The target was a 4'-phosphopantetheinyl transferase domain-containing protein from Bacteroidota.

Target sequence: MYNLIETIVAISKIQPELLKHQESEIFTDLELKQNESKNKIKSLGARYLIKRSILDFLEQDNYHEIEILNDKQGKPEIFIKGKSKESMEIRAIKNTQISISHSKNYVATLVTIE

Starting minibinder sequence: MVERDGNIVYVAAEEEDDPERTVLVKIDLSKVEPSASYPYIVNDTEISINATQVGDKLIVSVFAVDPDGVIYSYLLEIDGKTVTEIEQ

Co-folded model of the target and the binder:
Amino acid sequence: MYNLIETIVAISKIQPELLKHQESEIFTDLELKQNESKNKIKSLGARYLIKRSILDFLEQDNYHEIEILNDKQGKPEIFIKGKSKESMEIRAIKNTQISISHSKNYVATLVTIE
Amino acid sequence: MVERDGNIVYVAAEEEDDPERTVLVKIDLSKVEPSASYPYIVNDTEISINATQVGDKLIVSVFAVDPDGVIYSYLLEIDGKTVTEIEQ
């Protein structure tokens, strides 16, 4: 049994949401460093959407408890700590996987939680 | 139906109310550049594919935007040769 969260959002709608926050409120310094490219809005936007999906599922609200970093092949990996990790342990959640894609005007994210 | 040839997955999905409309999606799981063809959709359709692994199952999200901006979205559970469409 697993839970699935798919999110598809126009980039034009993501950008204003990101601008409502200080970047350091949502992202760690390492996340910001890894996502400095010209596609910053797409990459950070996708990570924001994933953080919202997981935090809402866990009924938590601390963005820094979720960190999304690129591995050696550039594939995003997720790391969860603090109260969010405790919530996962209480629910016997063993695995969380993420996938990110985007098109010209949209960002699509997929989260599976088992 | 779904047919898998190594790292390439071909997905044909039928619309419930229009069985003549079949969508063929080509997913290359290893090359990171999925491609798709639609028998009734012309060129310039943008295809985005996300995939995650849950146990022995591959969960695939297919998101397409045709030239008119119409969005098509499919969620698939692939377990060997068996494909199940996921209702959201």

All structures and outcomes were computed rather than measured, with each effect judged by comparing predicted interfaces.

## Trial 1: Tyr40Gln/Phe63Tyr

With Tyr40Gln/Phe63Tyr, the binder was expected to be about as strong as the starting design, which remained the reference. Binder position 40, in strand 4, made no persistent contact in either form. In strand 6, Phe63 had rested against target Ile8 and Tyr106, whereas Tyr63 lay against target Glu6, Thr7, Ile8 and Ala108 and hydrogen-bonded to Glu6. Binder Glu46 also gained hydrogen bonds, but binder residues 63 and 71 both lost touch with target Tyr106, which may have offset the gains.

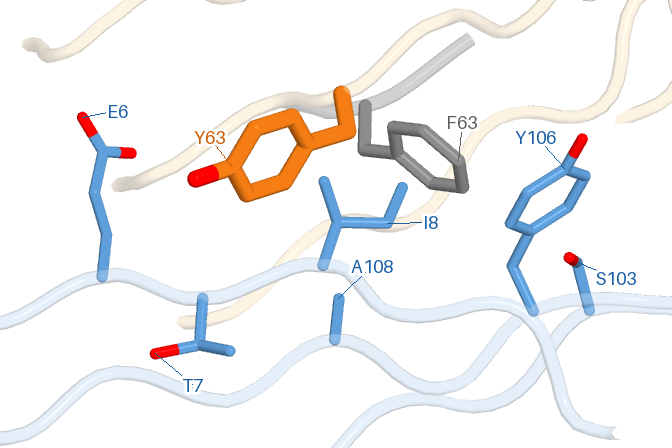
Phe63Tyr is shown with the old side chain in gray, the new one in orange and target residues, including Glu6, Ile8 and Tyr106, in blue. Each close-up shows one of several predicted models, with close polar atoms joined by dashes; the text counts only contacts that most of the models share.

## Trial 2: Glu46Arg/Ile49Thr

The strand 5 pair Glu46Arg/Ile49Thr was expected to give a much weaker binder and was dropped. Binder Glu46 had contacted target Ser103 and hydrogen-bonded to the backbone of target Lys104, while binder Ile49 only grazed target Ser101. The variant could not be placed reliably on the target. A positive charge near Lys104 may have been unfavorable, although the mutations were not tested separately.

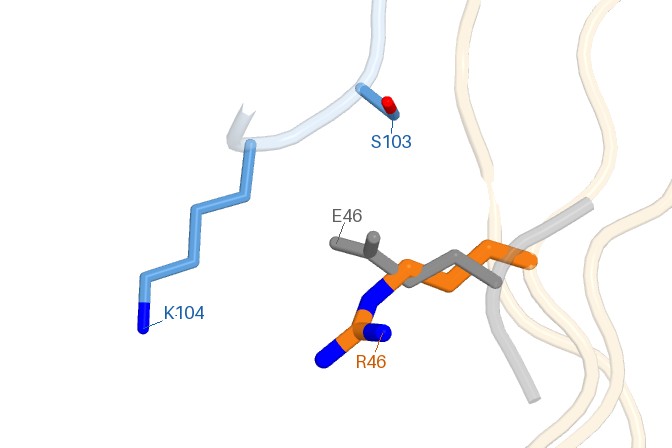
Glu46Arg is shown near target Ser103 and Lys104, with the variant laid onto the reference pose.

## Trial 3: Ser48Phe/Phe63Tyr

Ser48Phe/Phe63Tyr left predicted binding essentially unchanged, and the reference stood. In binder strand 5, the small Ser48 had scarcely reached target Ser101, His102 and Ser103. The phenylalanine ring covered these residues as well as target Ile8, Tyr106 and Ala108. Binder Tyr63 again hydrogen-bonded to target Glu6 and gave up Tyr106. The contacts did not explain why the broader coverage brought no benefit.

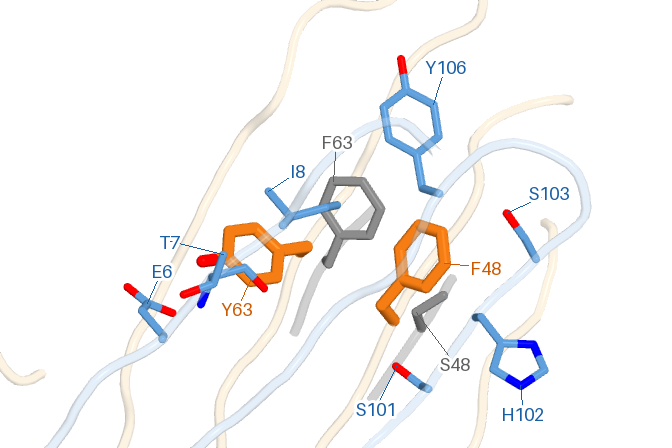
Ser48Phe and Phe63Tyr are shown among target residues including Glu6, Ile8, His102 and Tyr106.

## Trial 4: Ile59Met/Phe63Tyr

Neither a stronger nor a weaker binder was expected from Ile59Met/Phe63Tyr, which was not kept. Ile59, in binder strand 6, had touched target Tyr2, Leu4 and Thr112. Methionine, also hydrophobic, retained Tyr2 and Leu4 but lost Thr112. Binder Tyr63 this time hydrogen-bonded to the target backbone at Glu6 and Thr7.

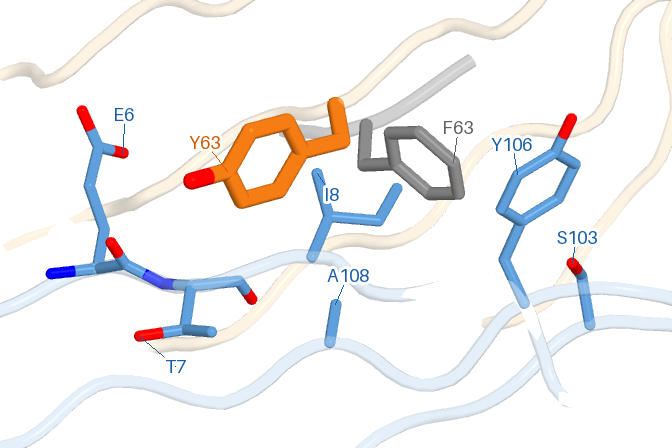
Phe63Tyr is shown beside target Glu6, Thr7, Ile8 and Tyr106.

## Trial 5: Tyr74Ala

The Tyr74Ala variant was expected to be a much stronger binder and became the reference. Tyr74, in binder strand 7, had no persistent target contact, and alanine only brushed target Glu6. Elsewhere, binder Phe63 gained contact with target Ala108. These small differences did not account for so large an effect. Removing the bulky ring may have helped indirectly, by letting the binder's sheet settle against the target.

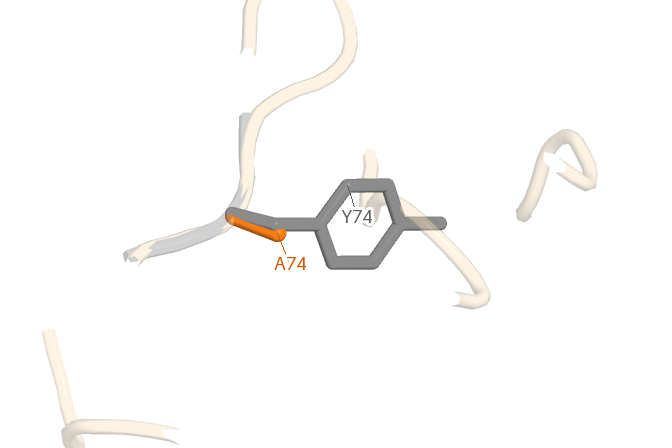
Tyr74Ala is shown with no target residue close enough to be drawn.

## Trial 6: Glu33Ile/Gly69Tyr

Glu33Ile/Gly69Tyr was predicted to make the binder much weaker and was discarded. Isoleucine removed the salt bridge between Glu33, in a binder loop, and target Lys75. In strand 7, binder position 69 only skimmed target Tyr106 before and after, but binder Phe63 and Ile71 lost that residue as Val70 picked it up. Either the lost charge pair or a rearrangement around the replaced glycine could have been responsible.

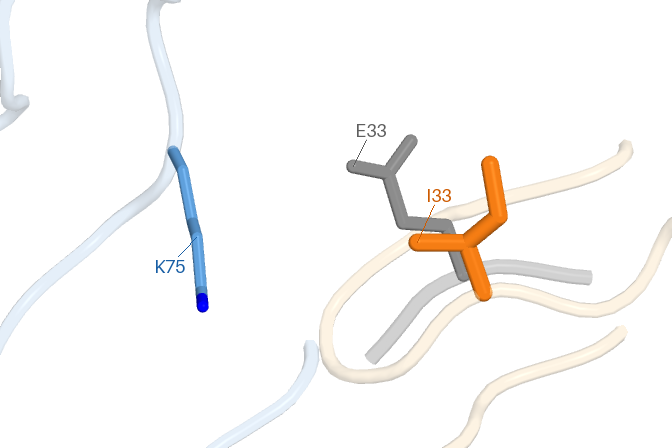
Glu33Ile is shown with target Lys75.

## Trial 7: Ser35Asn/Ser48Phe

A stronger binder was expected from Ser35Asn/Ser48Phe, and both mutations joined Tyr74Ala in the reference. In binder strand 4, Asn35 kept serine's hydrogen bond to the backbone of target Ile98, while its longer side chain also touched target Lys75 and hydrogen-bonded to Gln97. Binder Phe48 exchanged serine's hydrogen bond to the target His102 backbone for broad contact with target Ile8, Ser101, His102, Ser103, Tyr106 and Ala108. An amide among polar residues and a ring on a partly hydrophobic patch both seemed well suited, but neither could be credited alone, especially as Ser48Phe had brought no gain alongside Phe63Tyr.

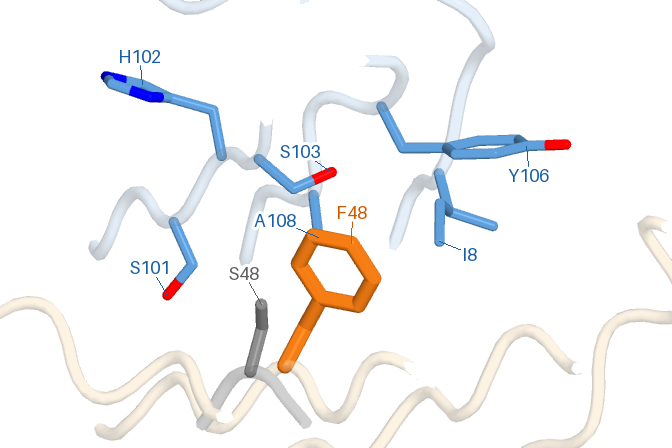
Ser48Phe is shown with target Ile8, Ser101, His102, Ser103, Tyr106 and Ala108.

## Trial 8: Leu75Asn

Leu75Asn gave a binder of about the same expected strength and was not retained. Leu75, in binder strand 7, had lain against target Leu4 and Glu6. Asparagine still touched Leu4 and formed a hydrogen bond to Glu6, while binder Ser61 lost its own bond to that glutamate. One polar contact may simply have replaced another.

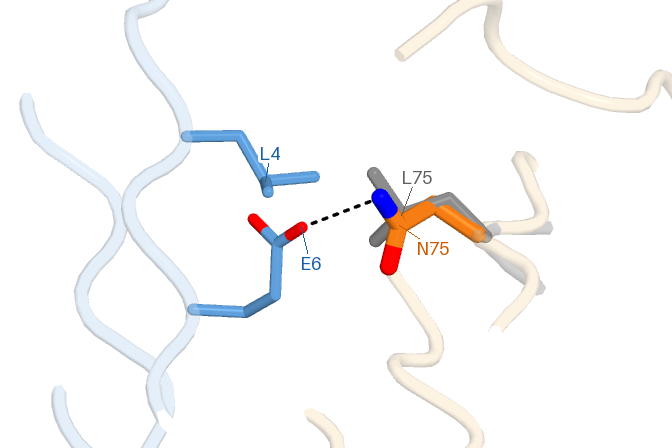
Leu75Asn is shown next to target Leu4 and Glu6.

## Trial 9: Glu46Asp/Ser61Lys

The design carrying Glu46Asp/Ser61Lys was expected to be a weaker binder, so the reference was unchanged. Binder Asp46 preserved the hydrogen bond to target Ser103. In binder strand 6, Lys61 replaced serine's hydrogen bond to target Glu6 with a salt bridge and stayed against target Leu110. However, binder Asn50 lost its hydrogen bonds to target Ser99 and the Ile100 backbone. The long lysine may have disturbed the neighboring fit, though a cost from the shorter aspartate could not be excluded.

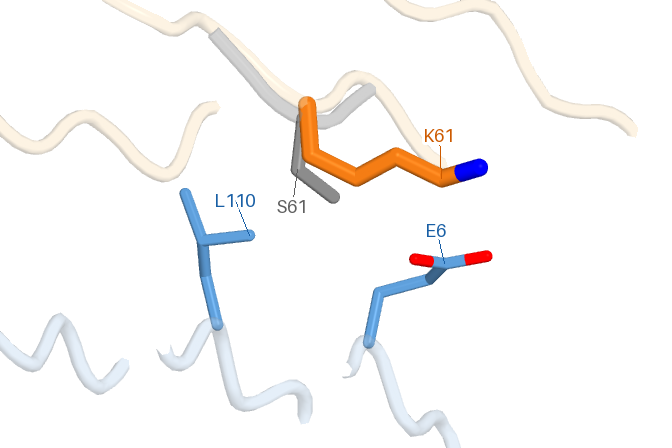
Ser61Lys is shown with target Glu6 and Leu110.

## Trial 10: Thr52Phe/Phe63Tyr

Thr52Phe/Phe63Tyr yielded a far weaker predicted binder and was set aside. Thr52, in binder strand 5, had sat against target Gln97, Ile98, Leu110 and Thr112, hydrogen-bonding to the last. Phenylalanine kept these neighbors and added Ser99 but lacked the hydroxyl for that bond, and binder Ala36 and Asn50 lost hydrogen bonds to target Ser99 and Ser101, respectively. Binder Tyr63 again bonded to the target backbone. Since earlier pairs containing Phe63Tyr had been neutral, crowding at position 52 was the likelier cause.

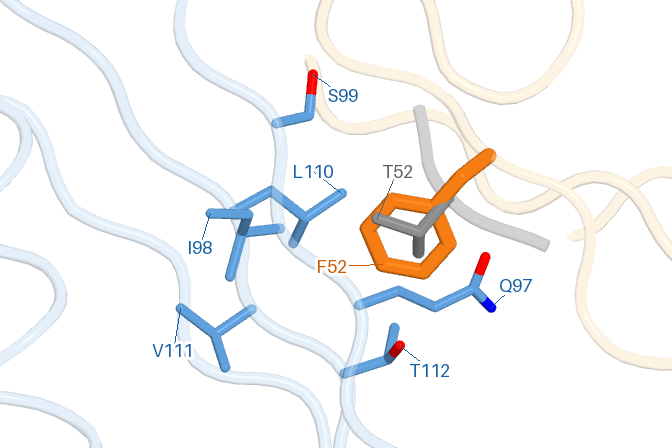
Thr52Phe is shown among target residues including Gln97, Ser99, Leu110 and Thr112.

## Trial 11: Pro39Val/Leu75Thr

With Pro39Val/Leu75Thr, the design was expected to be a stronger binder, and it became the reference. In binder strand 4, Pro39 had grazed target His102, and valine made similarly faint contact with Ser101 through Ser103. Binder Thr75 kept leucine's contacts with target Leu4 and Glu6 and added a hydrogen bond to Glu6. Binder Ser37 gained a bond to the target Ile100 backbone, although binder Asn50 lost some contact. Both new residues are β-branched and favor strands, so they may have steadied the sheet, but their contributions were not separated.

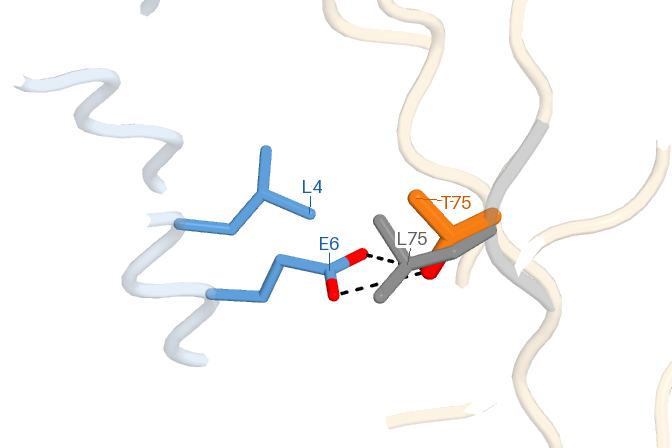
Leu75Thr is shown beside target Leu4 and Glu6.

## Trial 12: Phe48Leu/Val54Tyr

A much weaker binder was predicted for Phe48Leu/Val54Tyr, which was not carried forward. Along binder strand 5, Phe48 had covered the patch around target Ile8 and Tyr106, and Val54 had fitted against target Tyr2, Thr112 and Glu114. The variant's placement was too uncertain to assign new contacts. Leucine may have underfilled the first site, or tyrosine overfilled the second.

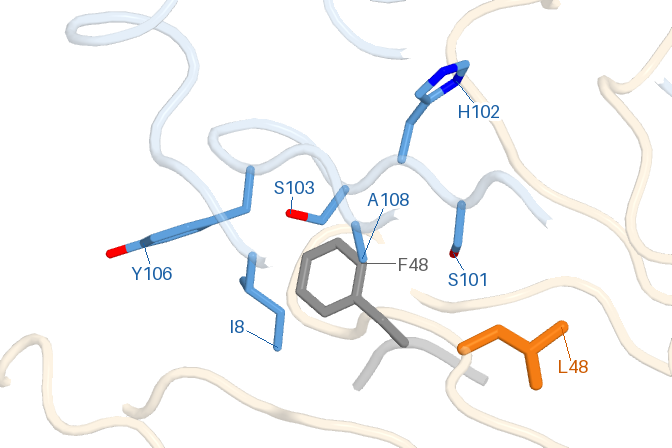
Phe48Leu is shown with target residues including Ile8, His102, Tyr106 and Ala108.

## Trial 13: Ser37Glu/Thr75His

Ser37Glu/Thr75His was expected to weaken the binder greatly, and the reference stood. Binder Ser37 had touched target Ser101 and hydrogen-bonded to the Ile100 backbone, while binder Thr75 had engaged target Leu4 and Glu6. No dependable bound arrangement emerged for the variant. Because position 75 had accepted several side chains, a larger, charged residue beside the target backbone at position 37 was the more plausible problem, though histidine may have contributed.

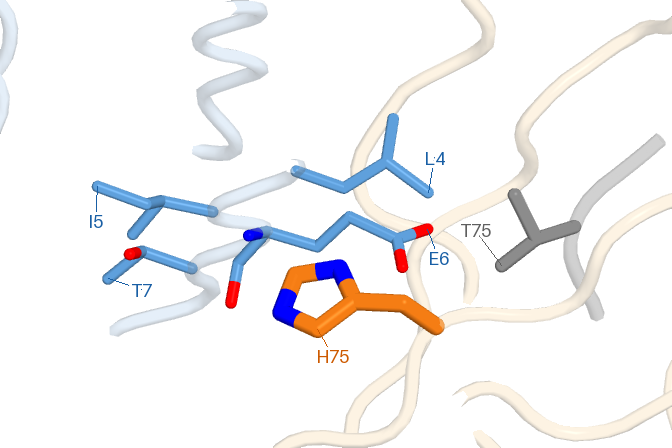
Thr75His is shown near target Leu4 through Thr7, with the variant laid onto the reference pose.

## Trial 14: Glu46Gln

The Glu46Gln variant was expected to be a comparable binder and did not replace the reference. Glutamine kept the hydrogen bond to target Ser103 and added another to Asn105 in the same loop. This suggested that binder position 46 did not need a negative charge.

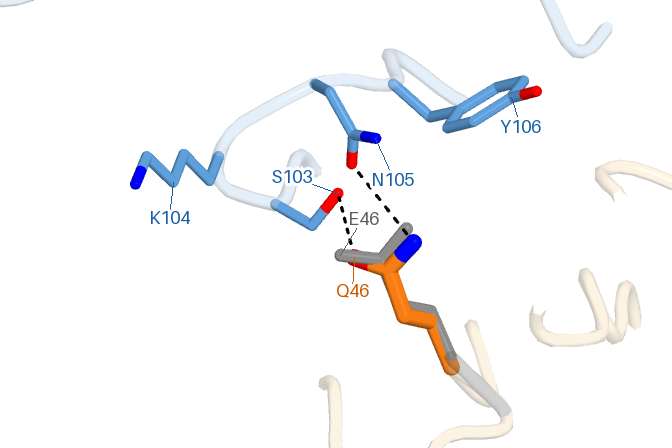
Glu46Gln is shown alongside target Ser103, Lys104, Asn105 and Tyr106.

## Trial 15: Val54Ile/Ile59Val

Predicted binding strength held steady with Val54Ile/Ile59Val, and neither mutation was kept. Binder residues 54 and 59 both still touched target Tyr2 and Thr112, and residue 54 still reached target Glu114. The patch appeared to tolerate this exchange of similar branched, hydrophobic side chains.

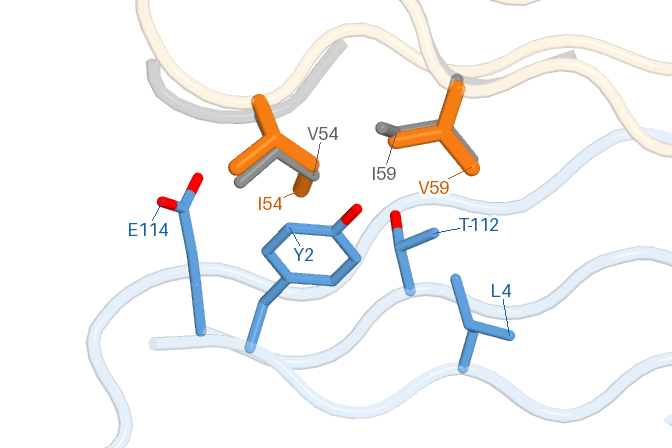
Val54Ile and Ile59Val are shown with target Tyr2, Leu4, Thr112 and Glu114.

## Trial 16: Glu33Leu/Thr75Lys

Glu33Leu/Thr75Lys was expected to give a binder on a par with the reference, which was retained. Leucine removed the salt bridge to target Lys75. The binder's own new Lys75 stayed against target Leu4 and Glu6 but lost threonine's hydrogen bond. Both polar contacts therefore seemed dispensable, which pointed toward Gly69Tyr as the likelier liability in trial 6.

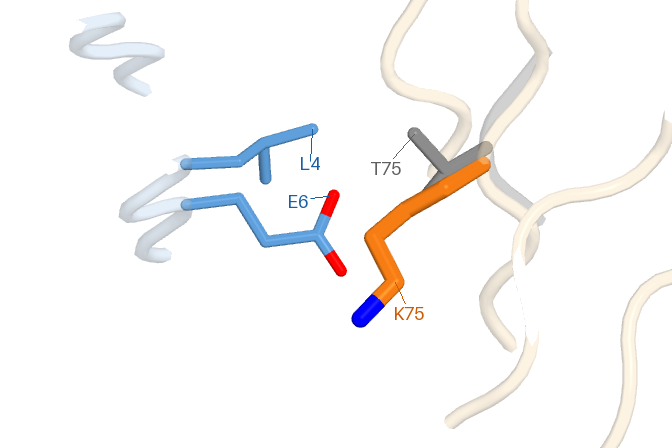
Thr75Lys is shown next to target Leu4 and Glu6.

## Trial 17: Asn50Met/Gly55Lys

Asn50Met/Gly55Lys made no appreciable difference to expected binding and was not adopted. Asn50, in binder strand 5, had hydrogen-bonded to target Ser99, Ser101 and the adjoining backbone. Methionine lost those bonds but lay across target Ser99 through Ser101 and Ala108 through Leu110, so wider packing may have compensated. Binder loop position 55 remained at the fringe of target Glu114, and lysine formed no salt bridge there.

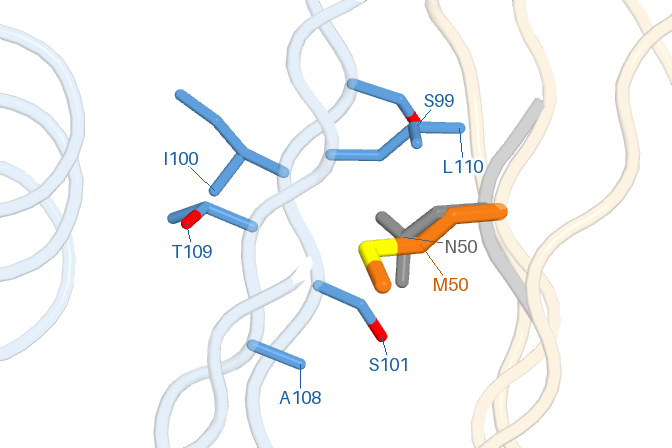
Asn50Met is shown with target Ser99 through Ser101 and Ala108 through Leu110.

## Final design and target preferences

The best design came from trial 11 and carried Ser35Asn/Pro39Val/Ser48Phe/Tyr74Ala/Leu75Thr. It was expected to be a much stronger binder than the starting design, and its interface was predicted with confidence.

Final sequence: MVERDGNIVYVAAEEEDDPERTVLVKIDLSKVEPNASYVYIVNDTEIFINATQVGDKLIVSVFAVDPDGVIYSATLEIDGKTVTEIEQ

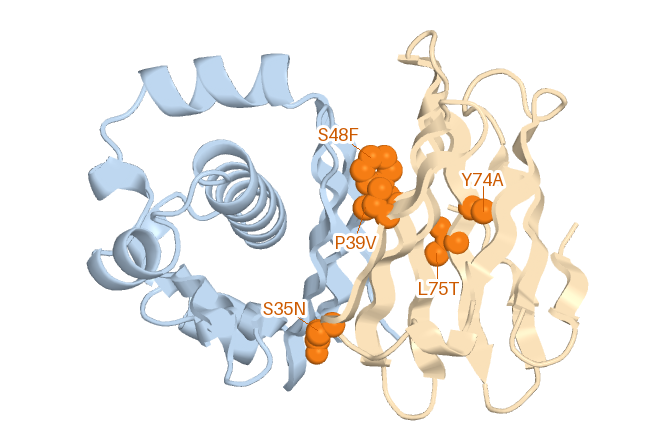
The whole final complex is shown with the target in pale blue, the binder in pale orange and the side chains that differ from the start as orange spheres.

The predictions favored a binder sheet laid against the target's strands, with binder strands 4 and 5 hydrogen-bonding along target Gln97 through Ser103. Compact polar residues suited binder positions 35, 37 and 52, while position 50 accepted asparagine or methionine and position 46 glutamate or glutamine. Binder Phe48 and Phe63 supplied aromatic cover around target Ile8, and valine or isoleucine at binder positions 54 and 59 fitted target Tyr2 and Thr112. Binder Ser61 and Thr75 offered hydroxyls to target Glu6, though position 75 was fairly permissive. Away from the main contacts, the predictions strongly favored alanine over tyrosine at binder position 74, and favored Val39 together with Thr75.

The binder substitutions to avoid were less certain, because every predicted loss came from a pair of mutations. The main suspects were large side chains at positions 37, 52, 54, 61 and 69, arginine at 46, and leucine in place of the ring at 48. Extra hydrogen bonds or salt bridges did not reliably help, and the predictions favored keeping side chains compact where the two sheets already fitted closely.